# Fitting a minibinder to FliS

The binder covers a largely helical surface of FliS, a flagellar export chaperone from Eubacteriales, where nonpolar side chains lie among charged and polar ones. It has 63 residues and three helices. All structures and outcomes here are computed, so every shift in binding is a prediction rather than a measurement.

Target sequence: MINPYSEYKKQSVTTMTPVEVVIKLYSEIERQLAIAISSVEAKDNMKANAAFIKAEDCIDALRESLDMSIPISQELERYYIFFYKEIVKANVSKDCAEVKKIIPLVGELRDAFTQISQMTRAEIEEQDAKNHKKKGAV

Starting binder: MSEERSPEELKRMLLRILKGDSEEAFRKGEDVLIRILLEDIGGKIPSKMDEEERRRILRRIFE

Folding the sequences together gives this model.
């Protein structure tokens, strides 16, 4: 059992926010696809299959976490469906040409969520305060 | 894919998702990350995991 009670880890003991989970899932997809590509090149099909399946599972988790009552989530789901299908095809064919193109697209999404995660609490609270004050003043 | 959307539109889209989030809504994502970590280090995937152990593993993942 790992000892997580070290004092030097206090700055990382906070609960993971949903955006941090999303960012980590994107990072894991990129990592697993890189592993899968290397494994295909090394002709290690068992390792490649495991890596592709892990990437597929991350995409499933991203889809399952979408609040489909939010219109933007429908567009995000279309991207996830595309990624999933291309990864499944690559795992069946062991042809990584399209997966190599998908990795930077996943990276763009990760970067976008990272930028949002860097928005300060003041920015988020300021937006909420404006919305509340606007309704109260009108 | 990204060529079709302005950076401003993408940012607005993603910001709306943050406002709708909850810890429970992202639990499946956490479960997948936990499984991947445990498989990577050769550990067993327990059939049940209490919340304290879950948080310890998640903390390690996000280090």
């Amino acid at each position: 059992m790992i000892n997580p009670y070290s004092e030097y880890k206090k700055q990382s003991v906070t609960t993971m926010t949903p955006v941090e989970v999303v960012i980590k899932l994107y990072s894991e997809i990129e990592r697993q696809l890189a592993i899968a590509i290397s494994s295909v090149e090394a002709k290690d099909n068992m390792k490649a299959n495991a890596a592709f399946i892990k990437a597929e599972d991350c995409i499933d988790a991203l889809r399952e976490s979408l609040d489909m009552s939010i219109p933007i989530s429908q567009e995000l789901e279309r991207y996830y469906i595309f990624f999933y299908k291309e990864i499944v095809k690559a795992n069946v064919s062991k042809d990584c040409a399209e997966v190599k193109k998908i990795i930077p697209l996943v990276g763009e999404l990760r970067d976008a969520f990272t930028q949002i995660s860097q928005m300060t609490r003041a920015e988020i609270e300021e937006q909420d305060a404006k919305n509340h004050k606007k309704k109260g003043a009108v | 894919m990204s060529e079709e959307r302005s950076p401003e539109e993408l940012k607005r889209m993603l910001l709306r998702i943050l406002k709708g989030d909850s810890e429970e809504a992202f639990r499946k994502g956490e479960d997948v990350l936990i499984r991947i970590l445990l498989e990577d280090i050769g550990g067993k995937i327990p059939s049940k995991m209490d919340e304290e152990e879950r948080r310890r593993i998640l903390r390690r993942i996000f280090e």

Each step changes binder residues in the best design so far and is compared with that design. Changes carry forward only where stated.

## 1. S2L and K28T

Ser2, in the opening loop, has no steady target contact, while Lys28 in helix 2 rests against target Ala61 and Glu64. The ranking hardly moves. Leu2 finds no partner, and Thr28 keeps both contacts, adding a hydrogen bond to Glu64 that may merely replace bonds to water.

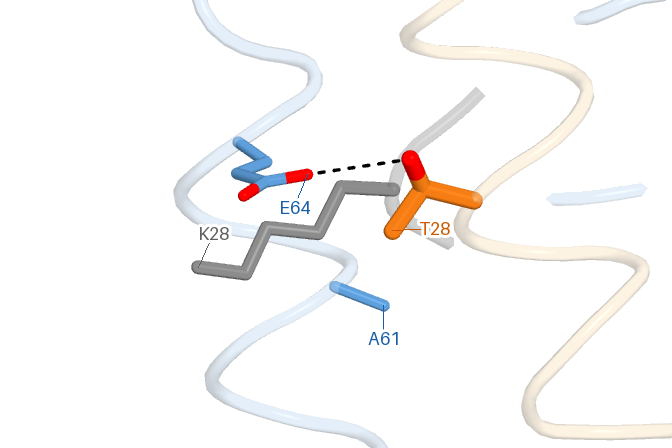
K28T beside target Ala61 and Glu64, with the old side chain gray, the new one orange and target residues blue. These views use one predicted model apiece and draw its polar contacts as dashes; the discussion ignores those that don't recur across predictions.

## 2. D40Y

Asp40 in helix 2 forms salt bridges with target Arg31 and Lys54, close to the like-charged Glu28. The variant ranks lower. It cannot be placed reliably, but losing the charge behind both bridges is a plausible cause.

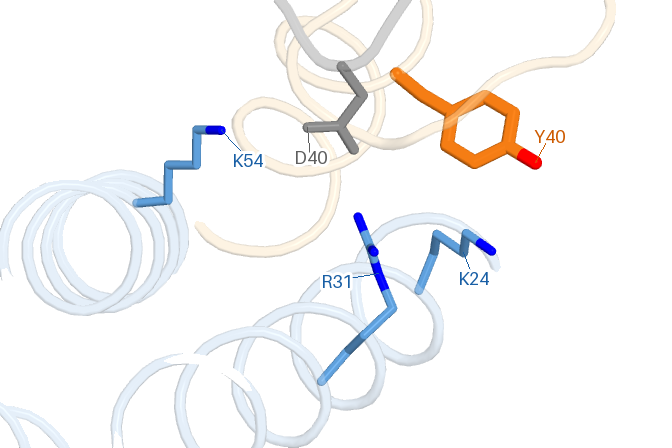
D40Y laid onto the earlier pose, near target Lys24, Arg31 and Lys54.

## 3. M13L and K28R

Met13 in helix 1 touches target Ile72, and binder Lys28 meets target Ala61 and Glu64. Predicted binding is about the same. Leu13 retains its partner, while Arg28 gives up Ala61 and forms a salt bridge with Glu64, perhaps an even trade.

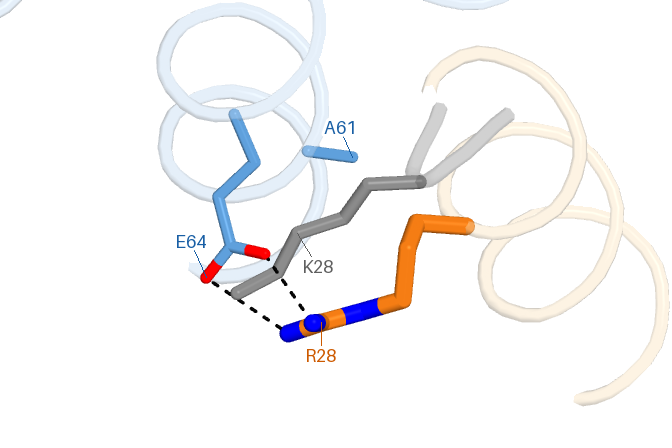
K28R beside target Ala61 and Glu64.

## 4. K11F and I17Y

In helix 1, Lys11 leans on target Ile116, and Ile17 grazes target Ser73 and Leu76. The design holds its rank. Tyr17 reaches target Leu66 and Phe113, but the binder shifts, Phe11 makes only faint contact and Met13 leaves target Ile72. Gains and losses may cancel.

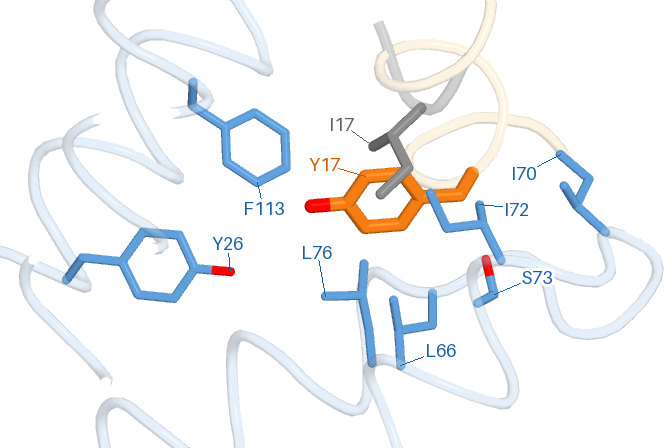
I17Y among target residues including Leu66, Leu76 and Phe113.

## 5. M13L

Met13, which lies against target Ile72, now changes alone. The modelled interface is no better or worse. Leu13 has no steady contact this time, and binder Asp40 loses its bridge to target Lys54. These losses do not explain the level result.

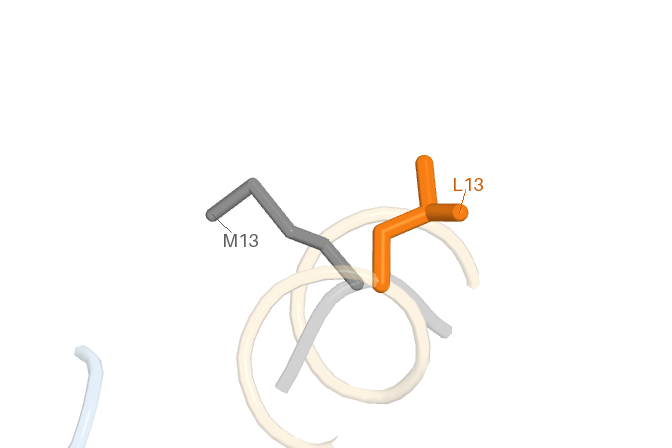
M13L with the old binder laid onto the new pose and no target residue close enough to draw.

## 6. R16E and G29Q

Arg16 in helix 1 brushes target Ile70, and Gly29 in helix 2 just reaches target Val21, Leu25 and Ala61. The modelled interface improves, and both changes carry forward.

Gln29 fits against those three residues and hydrogen-bonds to target Ser65, while binder Phe26 trades Ser65 for target Thr17. Glu16 remains peripheral. Glutamine plausibly fills space that glycine leaves empty, although neither change is tested alone.

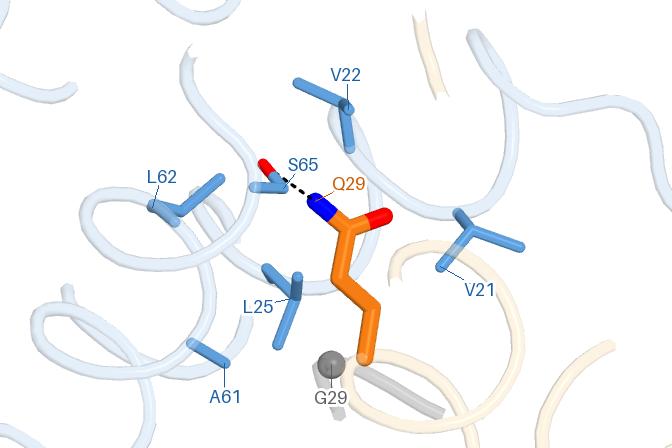
G29Q among target residues including Val21, Leu25, Ala61 and Ser65.

## 7. D40E

Asp40, still bridging target Arg31 and Lys54, grows by one carbon and keeps its charge. The result is expected to be a weaker binder. As with tyrosine, its placement is uncertain. Charge alone seems insufficient, and the site may need aspartate's short reach.

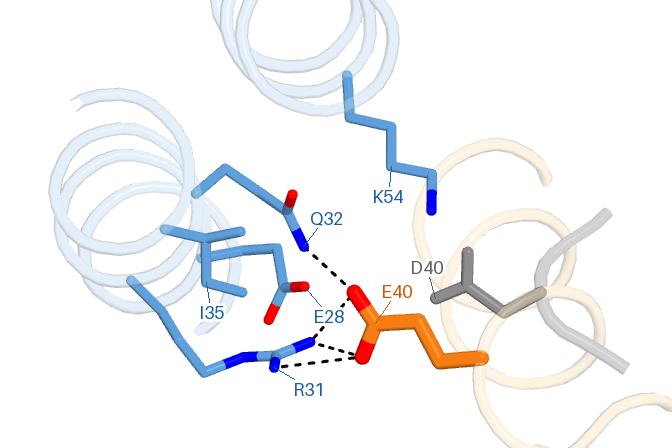
D40E near target residues including Glu28, Arg31 and Lys54.

## 8. R12E and E16D

In helix 1, Arg12 and Glu16 lightly touch target Gln127 and Ile70, respectively. There is no clear change in rank. Glu12 has no steady partner, Asp16 settles against Ile70, and binder Lys11 loses a hydrogen bond to target Gln115. Relief of a like-charge pairing between binder Glu3 and target Glu75 may offset that loss.

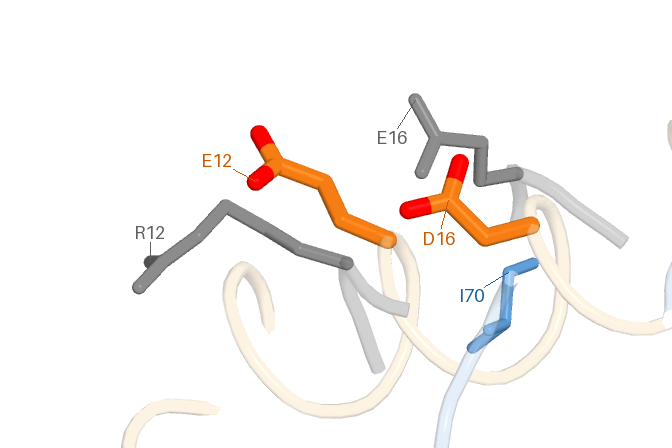
R12E and E16D with target Ile70, the old binder laid onto the new pose.

## 9. I17S and F26Q

Ile17 in helix 1 now contacts target Ile72, while Phe26 in helix 2 covers target Met16, Thr17, Pro18 and Val21. This pair ranks higher and is kept.

Gln26 retains Val21 and hydrogen-bonds to the backbone of Met16, which a phenyl ring cannot do in the same way. The small Ser17 only skims the target, and binder Leu14 gains contact with target Leu76. The new bond, a better seating of helix 1, or both could be responsible.

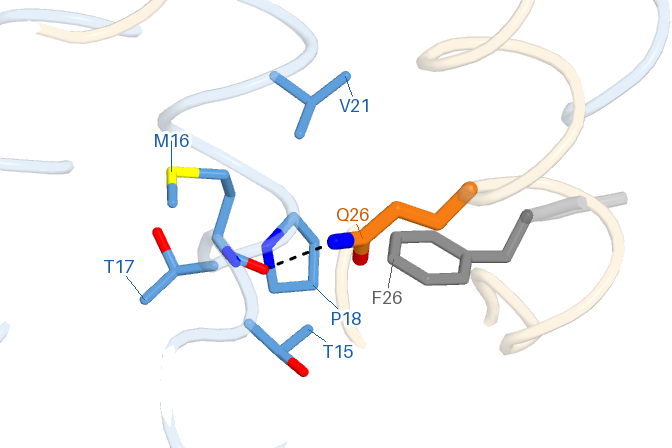
F26Q beside target Thr15, Met16, Thr17, Pro18 and Val21.

## 10. R55Q

Arg55 in helix 3 makes glancing contact with target Thr14. Expected binding stays much as it is. Gln55 touches Thr14 just as lightly, suggesting that this charge contributes little.

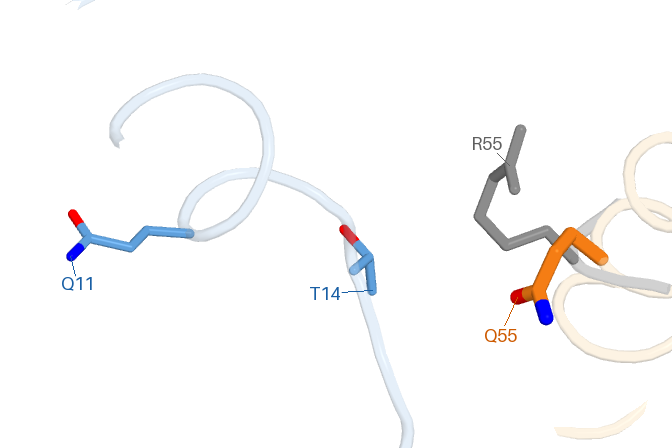
R55Q near target Gln11 and Thr14.

## 11. E16V and V32Y

Glu16 grazes target Ile70, while Val32 in helix 2 nestles against target Asp57, Cys58 and Ala61. The modelled interface deteriorates sharply. No reliable pose emerges. Tyrosine may be too bulky for valine's snug site, though the change at position 16 could also contribute.

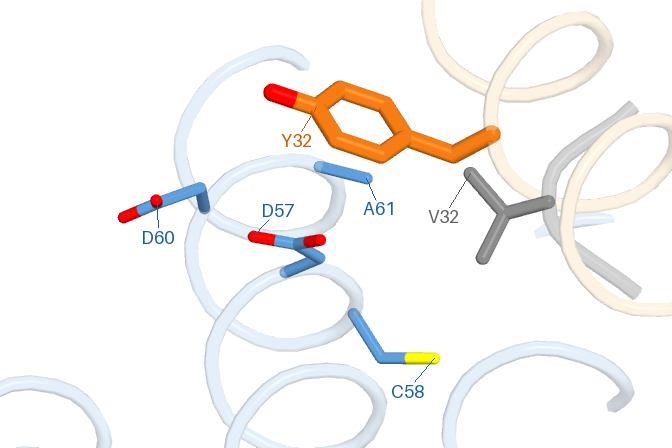
V32Y beside target Asp57, Cys58, Asp60 and Ala61.

## 12. D21I

Asp21, in the loop between helices 1 and 2, sits just within reach of target Pro18, Val22 and Ser65. The variant is expected to be a much stronger binder and becomes the best design so far.

Ile21 rests on Ser65, binder Leu18 gains Val22, and binder Ile61 regains a backbone hydrogen bond to target Lys24. This single change probably helps by removing a charge from largely nonpolar surroundings, where shedding water is costly.

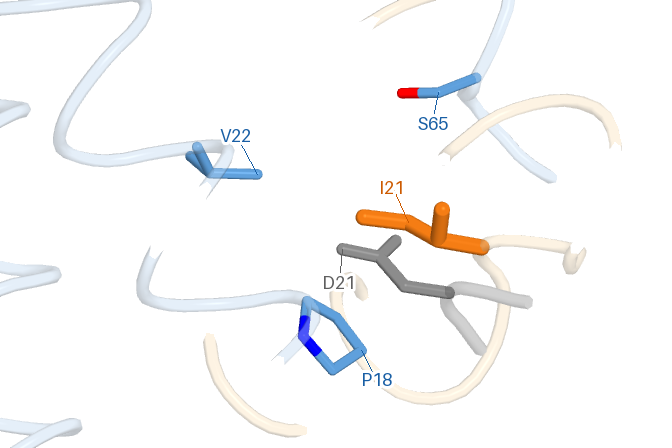
D21I beside target Pro18, Val22 and Ser65.

## 13. R5F and E16R

Arg5 in the opening loop forms a salt bridge with target Glu75, and Glu16 brushes target Ile70. The ranking is essentially unchanged. Phe5 meets target Ile72, Arg16 leans on Ile70, and binder Glu8 and Arg12 reach target Gln127 and Lys130. These contacts may only compensate for the lost bridge.

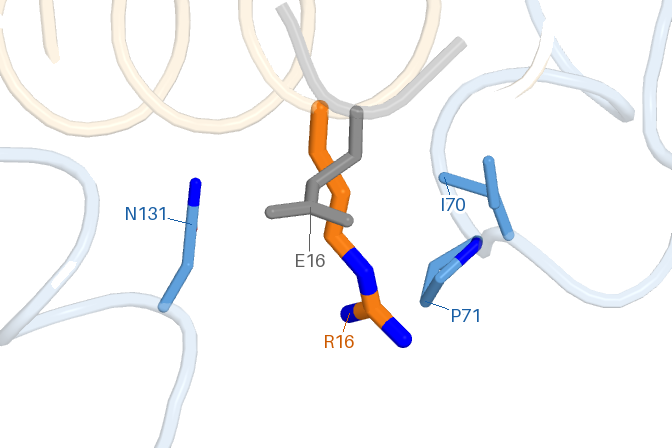
E16R near target Ile70, Pro71 and Asn131.

## 14. L18V

Leu18 in helix 1 sits against target Val19, Val22 and Phe113. The modelled interface holds steady. Val18 exchanges Val22 for target Pro18, which binder Gln26 also touches, so this nonpolar patch appears to accept either side chain.

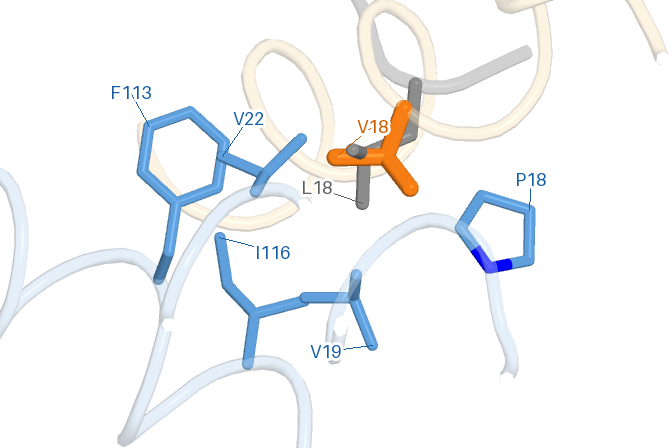
L18V among target Pro18, Val19, Val22, Phe113 and Ile116.

## 15. M13L and S17V

Met13 contacts target Ile72, and Ser17 skims target Ile70, Ile72, Leu76 and Phe113. The pair ranks level with the best design so far. Leu13 keeps Ile72, and Val17 gains Leu76 as binder Leu14 loses it, apparently moving a contact without adding anything useful.

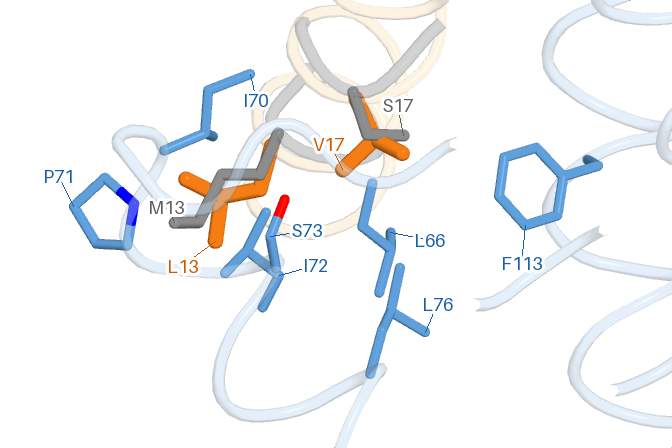
S17V and M13L near target residues including Ile72, Leu76 and Phe113.

## 16. E4F and I61M

Glu4 in the opening loop has no steady partner. Ile61 in helix 3 lies against target Lys24 and bonds to it through the backbone. Weaker binding is expected. Phe4 reaches target Tyr79 and Leu109, while Met61 keeps the hydrogen bond but loses the packing. Flexible methionine may fit less well, but either change could be the cause.

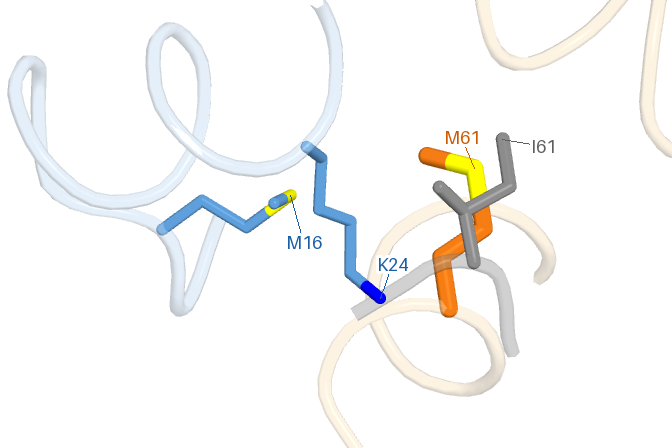
I61M beside target Met16 and Lys24.

## 17. E8D and L33F

Glu8 in helix 1 just reaches target Lys130, and Leu33 in helix 2 presses against target Lys24, Leu25 and Glu28. The design ranks lower. Asp8 has no steady contact, and Phe33 keeps the same partners, so the contacts offer little explanation. The ring might crowd the site, or aspartate might destabilize helix 1.

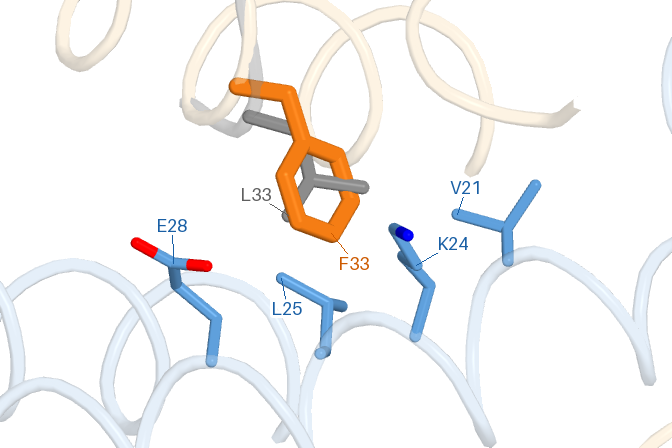
L33F beside target Val21, Lys24, Leu25 and Glu28.

## What FliS wants from a binder

The best design overall comes from step 12 and ranks far higher than the start. It carries R16E, I17S, D21I, F26Q and G29Q.

Final binder: MSEERSPEELKRMLLESLKGISEEAQRKQEDVLIRILLEDIGGKIPSKMDEEERRRILRRIFE

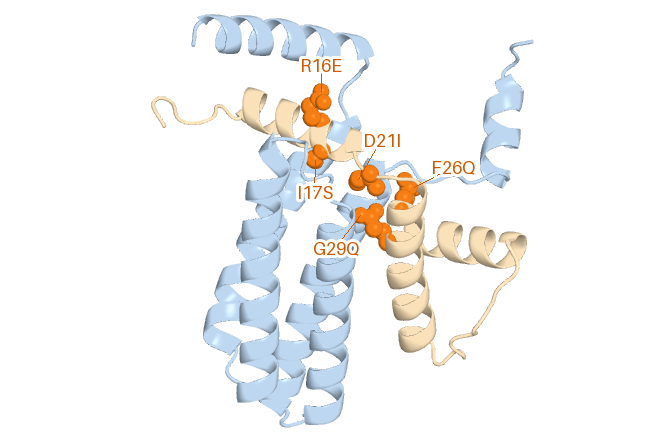
The final complex, with the target pale blue, the binder pale orange and side chains that differ from the start as orange spheres.

The predictions favor nonpolar contacts from all three helices. Binder Leu14 and Leu18 cover the patch around target Phe113, Val32 and Leu33 meet target Ala61 and Leu25, and Ile61 and Phe62 lie against target Lys24. The clearest single gain comes from replacing aspartate with nonpolar isoleucine at binder position 21.

They also favor well-placed polar groups, notably the short, acidic Asp40 between target Arg31 and Lys54. Binder glutamines 26 and 29 supply hydrogen bonds to the target's Met16 backbone and Ser65, though each arrives with a second change that may share the credit.

The predictions argue against larger residues at binder position 40 and, less certainly because the changes are paired, against aromatic rings at 32 or 33 and methionine at 61. Positions 13, 18, 28 and 55 tolerate the substitutions tried, and a new contact does not by itself promise stronger predicted binding.